The binder covers a surface of a Serratia protein containing a bacterial transcription activator effector binding domain. At one end, strands and loops present a proline and small nonpolar side chains. A helix carrying an aspartate and a serine crosses the middle, and a loop with a glutamate and a threonine lies beyond it. The binder is a 63-residue minibinder with two helices.

Target sequence: MDYQQVRKAAFTVTGIRKVTPDGGVLWDIIKSDGSKARLEALSGKVCDIGLCFGFDAAVGNDYLAGVEGVSLEGFTCYAYPATTFLLFDVKGKISDGVLSKAWESVKKKGLPTGHTPSALPTLERYRVWSETADQCHVEIMIPLA

Starting binder sequence: MSAREALRMIIIAYRARVREIFREFLRSGGNSGDYREFLRGLRFAFRRFLRYLRRLFERVFQN

Structure prediction before any mutation:
Amino acid sequence: MDYQQVRKAAFTVTGIRKVTPDGGVLWDIIKSDGSKARLEALSGKVCDIGLCFGFDAAVGNDYLAGVEGVSLEGFTCYAYPATTFLLFDVKGKISDGVLSKAWESVKKKGLPTGHTPSALPTLERYRVWSETADQCHVEIMIPLA
Amino acid sequence: MSAREALRMIIIAYRARVREIFREFLRSGGNSGDYREFLRGLRFAFRRFLRYLRRLFERVFQN
């Protein structure tokens, strides 16, 4: 799986943080209860960032679904420090499970030689997520120590 | 979280997604083009629900 190394300055992510069985469960909840639309209306930006703080098969996924660059009252705000990431582009049909397969590949292979993951949350950026077109483009960003 | 809590959240998410799909279809007036998108949406939601259930059961039975 192709990757690139990118440096990002410090930024914030504002949204809803909850432990769920899977990050997709949280996205379904906030799409349906109006939180995603409210975040987008208040920020003027697309709510397309997921932060994974920890995943344990028995516990679940401690996940923040939100929007970059805004602090909004009533929502959780996470301050992400300046960090270098390995960025993996995931493209394809949602129905083929390309995002899940990409995560499995990263977990099985580990990071390329010479890179150590940090304890900071991993980041998913949903550039495209079209259920009607059955197409996605998700950037998986793994913070480096 | 327990398997019981995980199952509850998976069901809540599924019900919420189905409800939103119905709302979108009703807002559209239910024309034939929107009916295909409605059915596709329901099928996708159900497949995702089954996938989450399968993952949950695999975790429970595999320890």

Every complex described here is a computed model, and every binding outcome is a prediction rather than a measurement.

At the start, the binder's Met1, Ala6, Met9 and Ile10 gather around target Pro21, while its Arg17, Arg48 and Arg55 form salt bridges with the target's acidic residues. Each variant adds mutations to the incumbent, the best binder design so far.

## Variant 1

The mutations are methionine 1 to tryptophan, arginine 23 to methionine and phenylalanine 44 to arginine. Met1 lies against target Val19, Thr20 and Pro21, with backbone hydrogen bonds to target Ala58 and Val59. Phe44 rests on target Glu131, and Arg23 has no lasting contact.

Relative to the incumbent, these mutations weaken the predicted association and are dropped. The model gives no reliable placement. Tryptophan may fit poorly where flexible methionine lay, but its effect is not isolated.

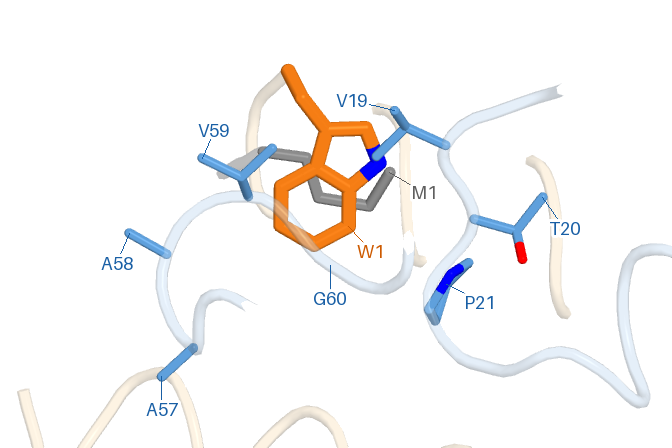
Methionine 1 to tryptophan near target Val19, Thr20 and Pro21, with the old side chain gray, the new one orange and target residues blue. The close-ups each come from a single predicted structure, whose polar contacts are dashed; only those that persist from model to model count as bonds in the text.

## Variant 2

This variant changes arginine 19 to glutamate, glutamate 37 to arginine and phenylalanine 44 to glycine. Glu37 touches target Thr132 and Phe44 touches target Glu131, while Arg19 has no regular partner.

The predicted affinity class is unaltered, and the incumbent stays. Arg37 only grazes target Thr132, Gly44 loses contact, and binder Arg40 gives up its hydrogen bond to that threonine's backbone. The aromatic ring at position 44 appears dispensable.

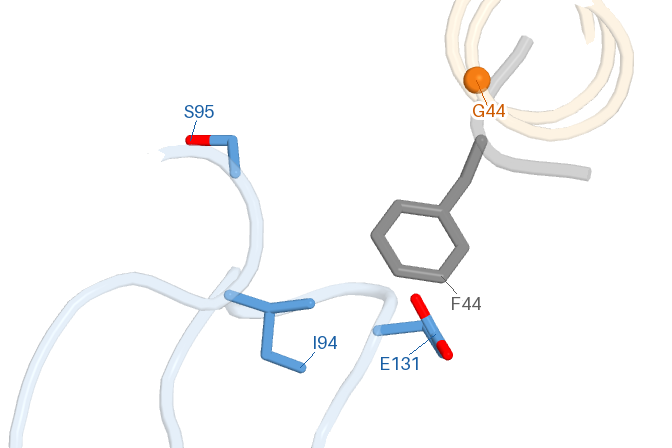
Phenylalanine 44 to glycine, with target Ile94, Ser95 and Glu131.

## Variant 3

Alanine 6 to glutamate comes with methionine 9 to valine and glutamate 20 to isoleucine. Ala6 touches target Pro21, Met9 spans target Lys18, Thr20 and Pro21, and Glu20 makes no consistent contact.

Checked in silico, the combination looks like an even trade and is not kept. Contacts from binder positions 1, 6, 9 and 10 to target Pro21 disappear. In possible compensation, Ile20 meets target Asp28 and Lys31, binder Ile12 reaches target Ile29, and binder Tyr52 reaches the proline.

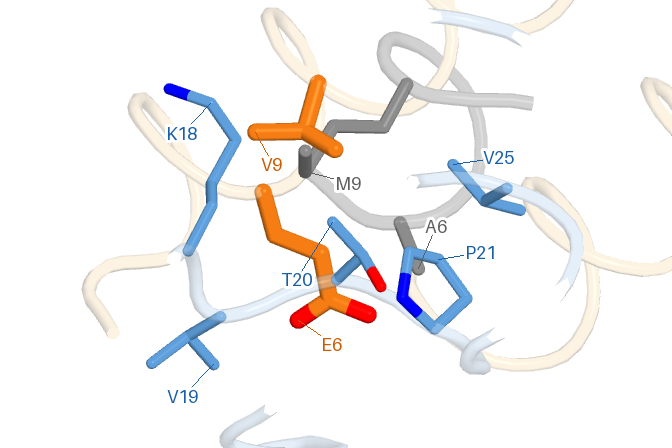
Methionine 9 to valine and alanine 6 to glutamate, with target Lys18, Thr20 and Pro21.

## Variant 4

The mutations are glycine 33 to glutamate, phenylalanine 44 to glycine and glutamine 62 to asparagine, all in the second helix. Only Phe44 has a persistent partner, target Glu131.

If they were made, binding would probably be unchanged, so the incumbent stands. The variant's placement is uncertain, and contacts cannot explain the tie.

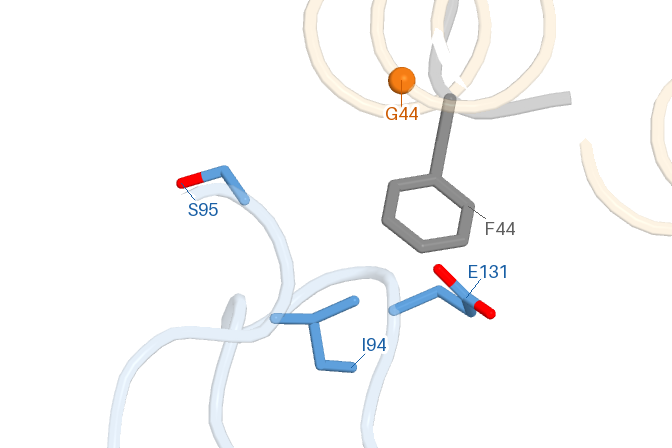
Phenylalanine 44 to glycine beside target Ile94, Ser95 and Glu131.

## Variant 5

This variant combines alanine 6 to tryptophan, alanine 13 to methionine and arginine 55 to lysine. Ala6 sits on target Pro21, Ala13 sits on target Val25 and Asp28, and Arg55 pairs with target Asp22.

Engagement with the target is predicted to fade, and the variant is set aside. No dependable geometry emerges. Enlarging two interfacial alanines could hold the first helix off the surface, though lysine may also substitute imperfectly for arginine.

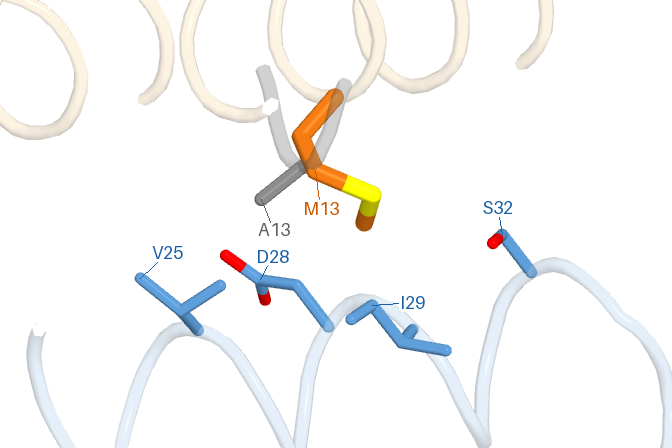
Alanine 13 to methionine, with target Val25, Asp28, Ile29 and Ser32.

## Variant 6

Glutamate 20 to threonine, in the first helix, accompanies phenylalanine 38 to methionine, in the second. Neither original residue holds a contact with the target.

Set against the incumbent, the variant is indistinguishable in computed binding and is not adopted. Thr20 brushes target Ser32 and Met38 stays unengaged, so the interface probably changes too little to matter.

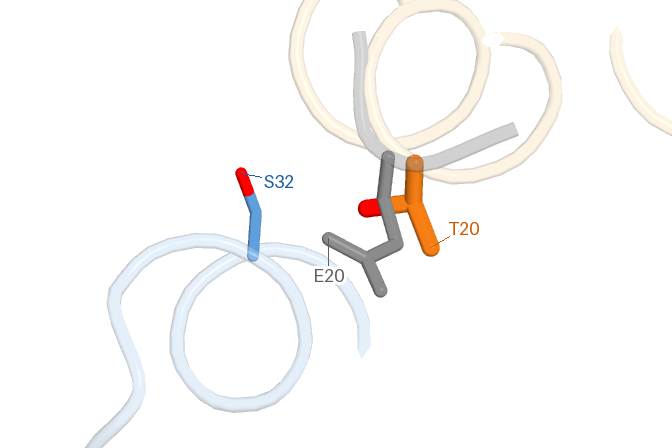
Glutamate 20 to threonine, with target Ser32.

## Variant 7

The mutations are alanine 6 to leucine and glutamate 37 to glycine. Ala6 contacts target Pro21, and Glu37 contacts target Thr132.

The pair weakens the modelled association relative to the incumbent, which remains. Without a trustworthy structure, the cause is conjecture: leucine may crowd the proline, or glycine may loosen the second helix while removing a contact.

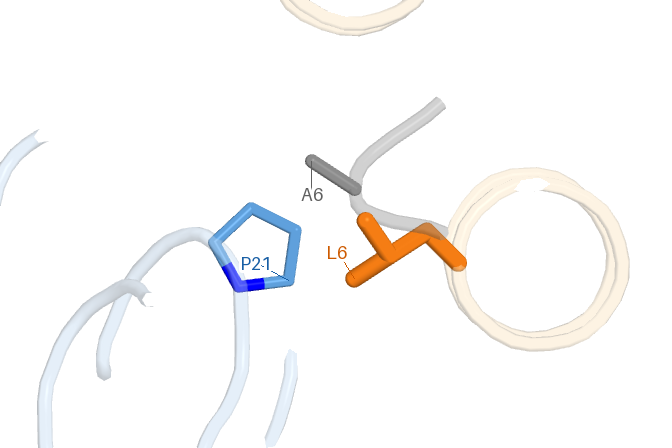
Alanine 6 to leucine, with target Pro21.

## Variant 8

Alanine 6 to valine joins arginine 17 to aspartate and arginine 55 to isoleucine. Ala6 touches target Pro21, while Arg17 and Arg55 form salt bridges with target Glu131 and Asp22, respectively.

Predicted affinity is compromised, and the mutations are discarded. The binding geometry is unresolved, but neither arginine's replacement can preserve its salt bridge, and aspartate plausibly adds repulsion from an acidic surface.

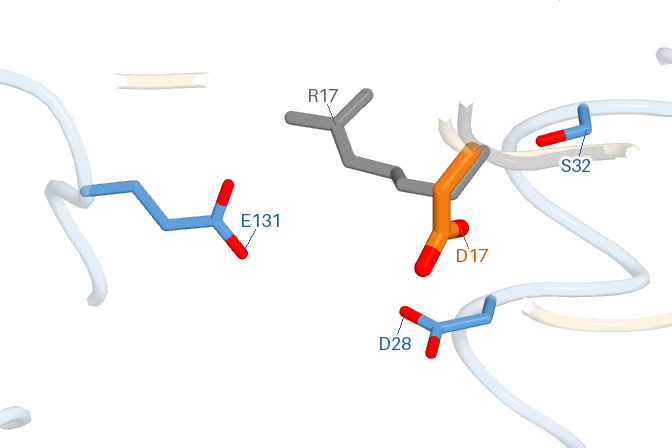
Arginine 17 to aspartate, overlaid on the incumbent's pose, with target Asp28, Ser32 and Glu131.

## Variant 9

This variant changes arginine 17 to histidine, arginine 23 to leucine and phenylalanine 44 to asparagine. Arg17 pairs with target Glu131, Phe44 leans on the same glutamate, and Arg23 lacks a stable partner.

In silico, binding looks much the same, and the incumbent is retained. His17 touches target Asp28 and hydrogen-bonds to target Glu131. Asn44 hydrogen-bonds to that glutamate's backbone and to target Asp134. These polar contacts may offset the lost salt bridge.

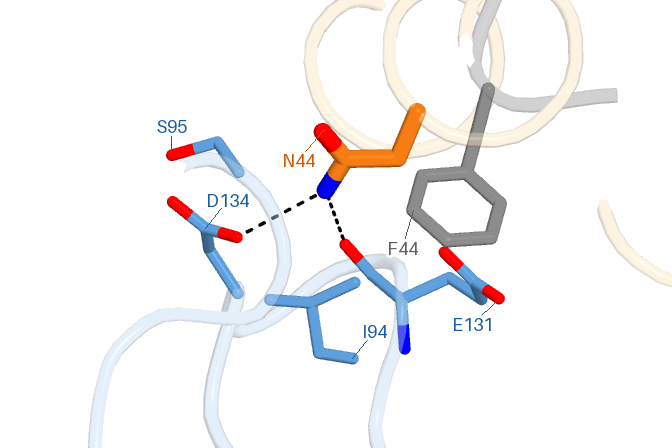
Phenylalanine 44 to asparagine, with target Ser95, Glu131 and Asp134.

## Variant 10

The mutations are arginine 27 to glutamate, phenylalanine 44 to glycine and tyrosine 52 to arginine. Tyr52 covers target Asp22, Gly24 and Val25, Phe44 meets target Glu131, and Arg27 is unengaged.

If they were made, binding would be expected to suffer, so they are left behind. The model cannot place the variant securely. Because Gly44 appears in two neutral variants, suspicion falls on losing tyrosine's flat ring, although the charge reversal at position 27 could contribute.

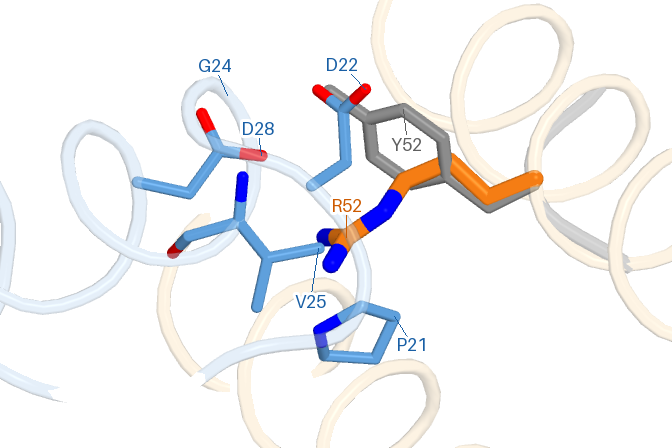
Tyrosine 52 to arginine, overlaid on the incumbent's pose, with target Asp22, Gly24 and Val25.

## Variant 11

Glycine 41 to leucine and phenylalanine 44 to asparagine alter neighboring turns of the second helix. Gly41 has no lasting contact, and Phe44 rests on target Glu131.

Engagement with the target is predicted to intensify, and this variant becomes the incumbent. Leu41 takes over the packing against target Glu131, while Asn44 skims target Ser95. Leucine offers more surface and favors a helix more than glycine does, which may explain the gain, but the credit belongs to the pair.

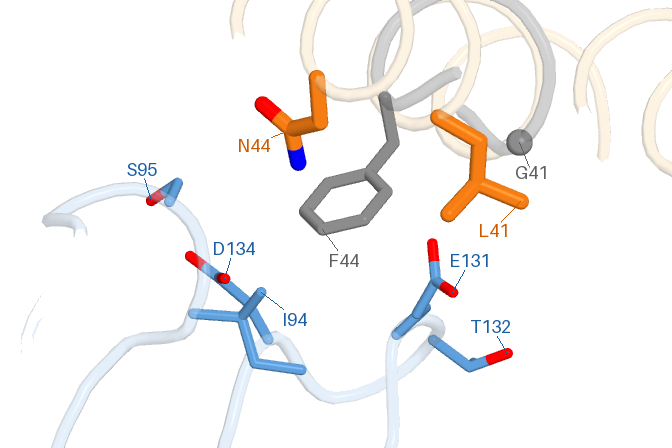
Phenylalanine 44 to asparagine and glycine 41 to leucine, with target Ser95, Glu131 and Thr132.

## Variant 12

Methionine 1 to valine is paired with arginine 59 to phenylalanine. In the new incumbent, Met1 lies along target Val19, Thr20 and Pro21, and Arg59 has no consistent contact.

Set against the incumbent, the variant is inferior in computed binding and is dropped. Its position on the target is uncertain. Short, branched valine may be unable to follow methionine's path, though an effect of Phe59 cannot be excluded.

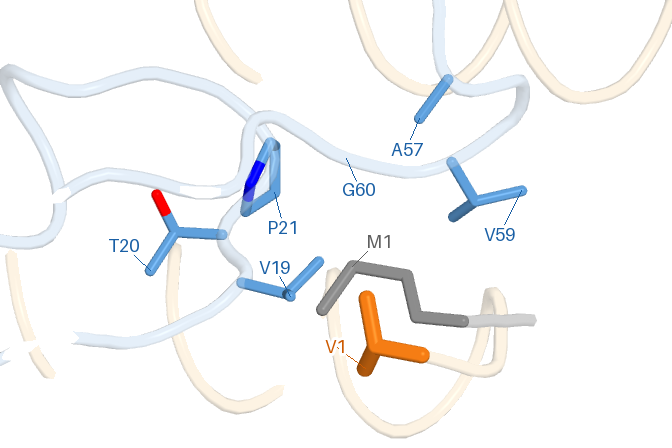
Methionine 1 to valine, with target Val19, Thr20 and Pro21.

## Variant 13

The mutations are serine 2 to threonine, alanine 3 to proline and arginine 47 to asparagine. Ser2 and Ala3 are unengaged, and Arg47 just reaches target Ser95.

They do not alter the predicted association, and the incumbent stays. None of the new residues holds a contact. Binder Arg17 gains packing against target Glu131 while binder Tyr52 loses target Gly24, small shifts that may cancel.

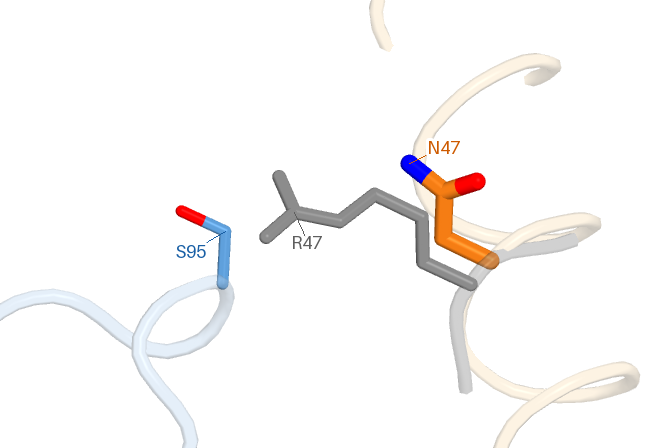
Arginine 47 to asparagine, with target Ser95.

## Variant 14

Arginine 17 to threonine comes with asparagine 31 to threonine and phenylalanine 46 to tyrosine. Arg17 forms a salt bridge with target Glu131. Asn31, in the connecting loop, and Phe46, in the second helix, have no regular target partners.

The predicted affinity class improves, and all three mutations are carried forward. Thr17 lightly touches target Asp28 and Ser32, and the other two remain unengaged. The contacts do not explain the gain, but they suggest that this salt bridge is expendable.

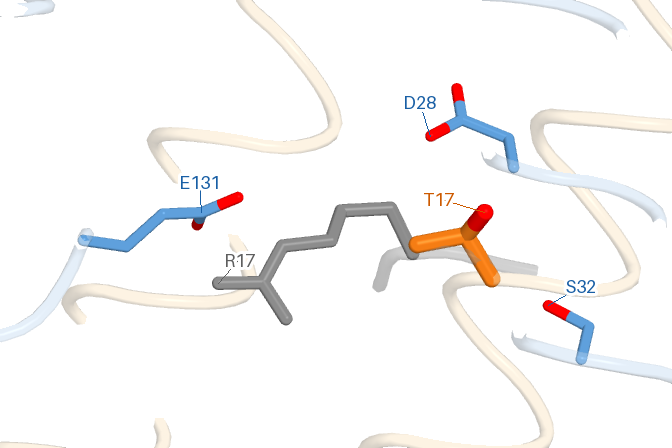
Arginine 17 to threonine, with target Asp28, Ser32 and Glu131.

## Variant 15

This variant changes glutamate 20 to asparagine, arginine 40 to isoleucine and asparagine 63 to glutamine. Glu20 grazes target Ser32. Arg40 lies on target Thr132 and hydrogen-bonds to the backbone of target Glu131, while terminal Asn63 has no partner.

Checked in silico, it looks like a large upgrade in binding and becomes the incumbent. Asn20 settles against target Ser32, Ile40 keeps the contact with target Thr132, and binder Asn44 gains a hydrogen bond to target Glu131. Removing a negative charge near the target helix and refitting against the loop may both help, though neither is tested alone.

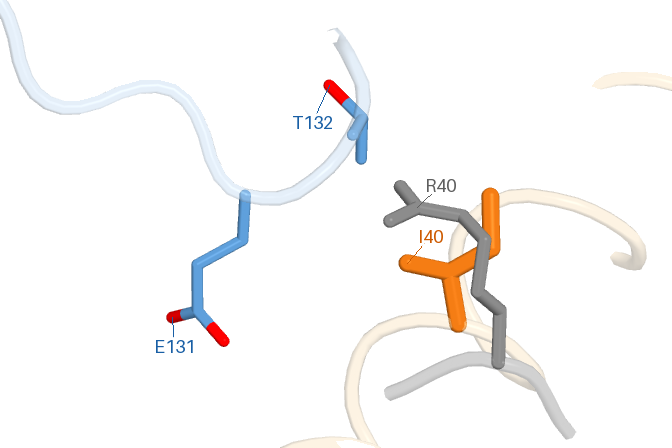
Arginine 40 to isoleucine, with target Glu131 and Thr132.

## Variant 16

The mutations are threonine 17 to aspartate, asparagine 20 to aspartate and arginine 27 to glutamate. Thr17 brushes target Asp28 and Ser32, Asn20 rests on that serine, and Arg27 is unengaged.

If they were made, binding would be expected to suffer severely, so the incumbent stands. Asp17 sits close to the like-charged target Asp28, and Asp20 only skims target Lys31 and Ser32. Hydrogen bonds from binder Ala16 to target Ser32 and from binder Asn44 to target Glu131 vanish. Repulsion and these losses probably outweigh new packing by binder Ala13 and Leu41.

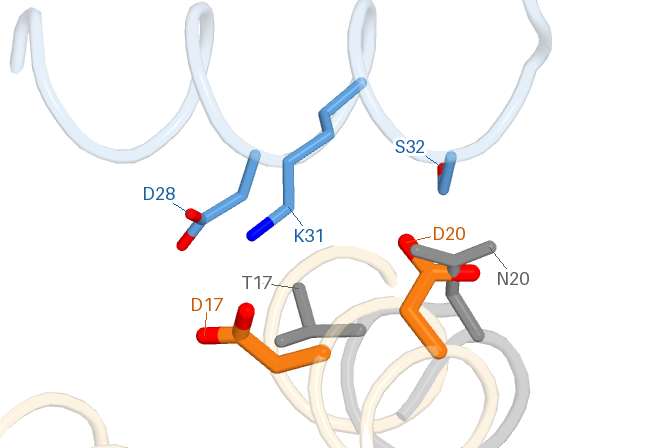
Asparagine 20 to aspartate and threonine 17 to aspartate, with target Asp28, Lys31 and Ser32.

## Variant 17

Threonine 17 to tyrosine joins arginine 48 to glycine and glutamine 63 to arginine. Thr17 lightly contacts target Asp28 and Ser32, Arg48 forms salt bridges with target Asp28 and Glu131, and Gln63 has no lasting contact.

Engagement is predicted to fade sharply, and the variant is discarded. No reliable complex emerges. Losing the arginine that links the target's helix and loop is a likely cause, although glycine's flexibility or tyrosine's bulk could add to it.

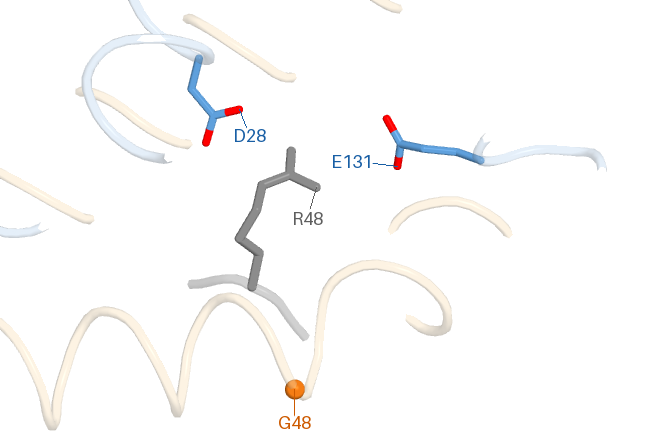
Arginine 48 to glycine, overlaid on the incumbent's pose, with target Asp28 and Glu131.

## Variant 18

This variant combines alanine 3 to proline, asparagine 20 to aspartate and isoleucine 21 to alanine. Of these first-helix residues, only Asn20 has a steady partner, target Ser32.

Set against the incumbent, it is inferior in predicted binding and is not kept. Asp20 retains only slight contact with the serine, while binder Ala13 gains target Val25. Since Pro3 also occurs in a neutral variant, the likelier causes are the added negative charge or lost support from Ile21 within the binder.

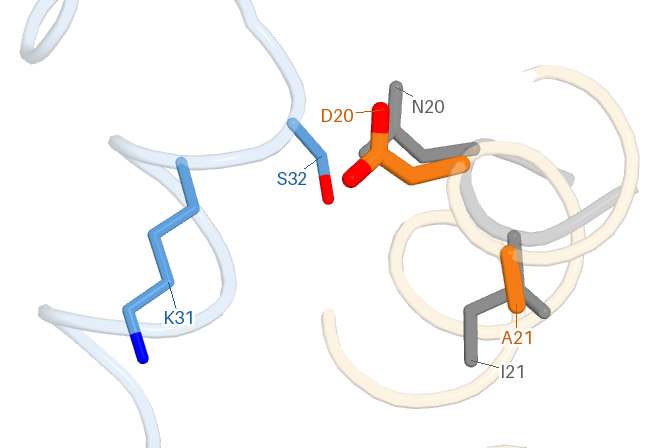
Asparagine 20 to aspartate and isoleucine 21 to alanine, with target Lys31 and Ser32.

## The resulting design

The overall best is variant 15, with a confidently modelled interface and far better predicted binding than the start. It accumulates Leu41 and Asn44, then Thr17, Thr31 and Tyr46, then Asn20, Ile40 and Gln63.

Final binder sequence: MSAREALRMIIIAYRATVRNIFREFLRSGGTSGDYREFLILLRNAYRRFLRYLRRLFERVFQQ

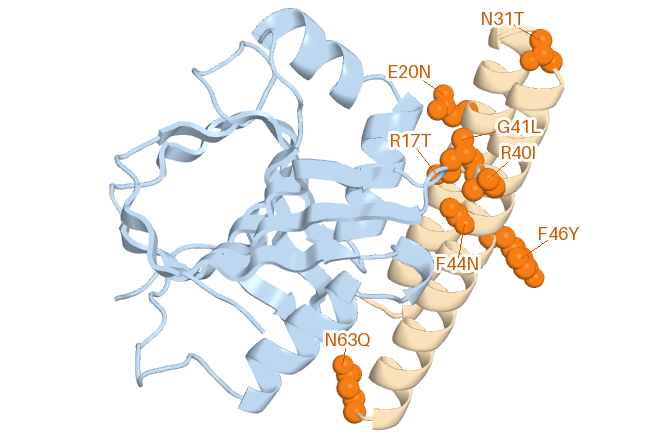
The whole final complex, with the target pale blue, the binder pale orange and side chains that differ from the start as orange spheres.

## What the target favors

Around target Pro21, the predictions favor close nonpolar packing by binder Met1, Ala6, Met9 and Ile10, with Met1 also bonding through its backbone to target Ala58 and Val59. Nearby, the aromatic binder Tyr52 covers target Asp22, Gly24 and Val25.

They favor positive charge at particular sites: binder Arg48 between target Asp28 and Glu131, and binder Arg55 beside target Asp22 and Ser100. Binder Arg59 adds a hydrogen bond to the backbone of target Pro21. Facing target Ser32, neutral polar residues suit binder positions 17 and 20, alongside a backbone hydrogen bond from binder Ala16. Against target Glu131 and Thr132, the preferred arrangement combines the binder's aliphatic Ile40 and Leu41, its hydrogen-bonding Asn44 and packing by its Glu37.

The predictions disfavor aspartate at binder positions 17 and 20, larger hydrophobic residues at position 6, and replacement of the binder's Met1, Arg48, Tyr52 or Arg55. Because every variant combines mutations, each of these preferences is an inference from grouped changes.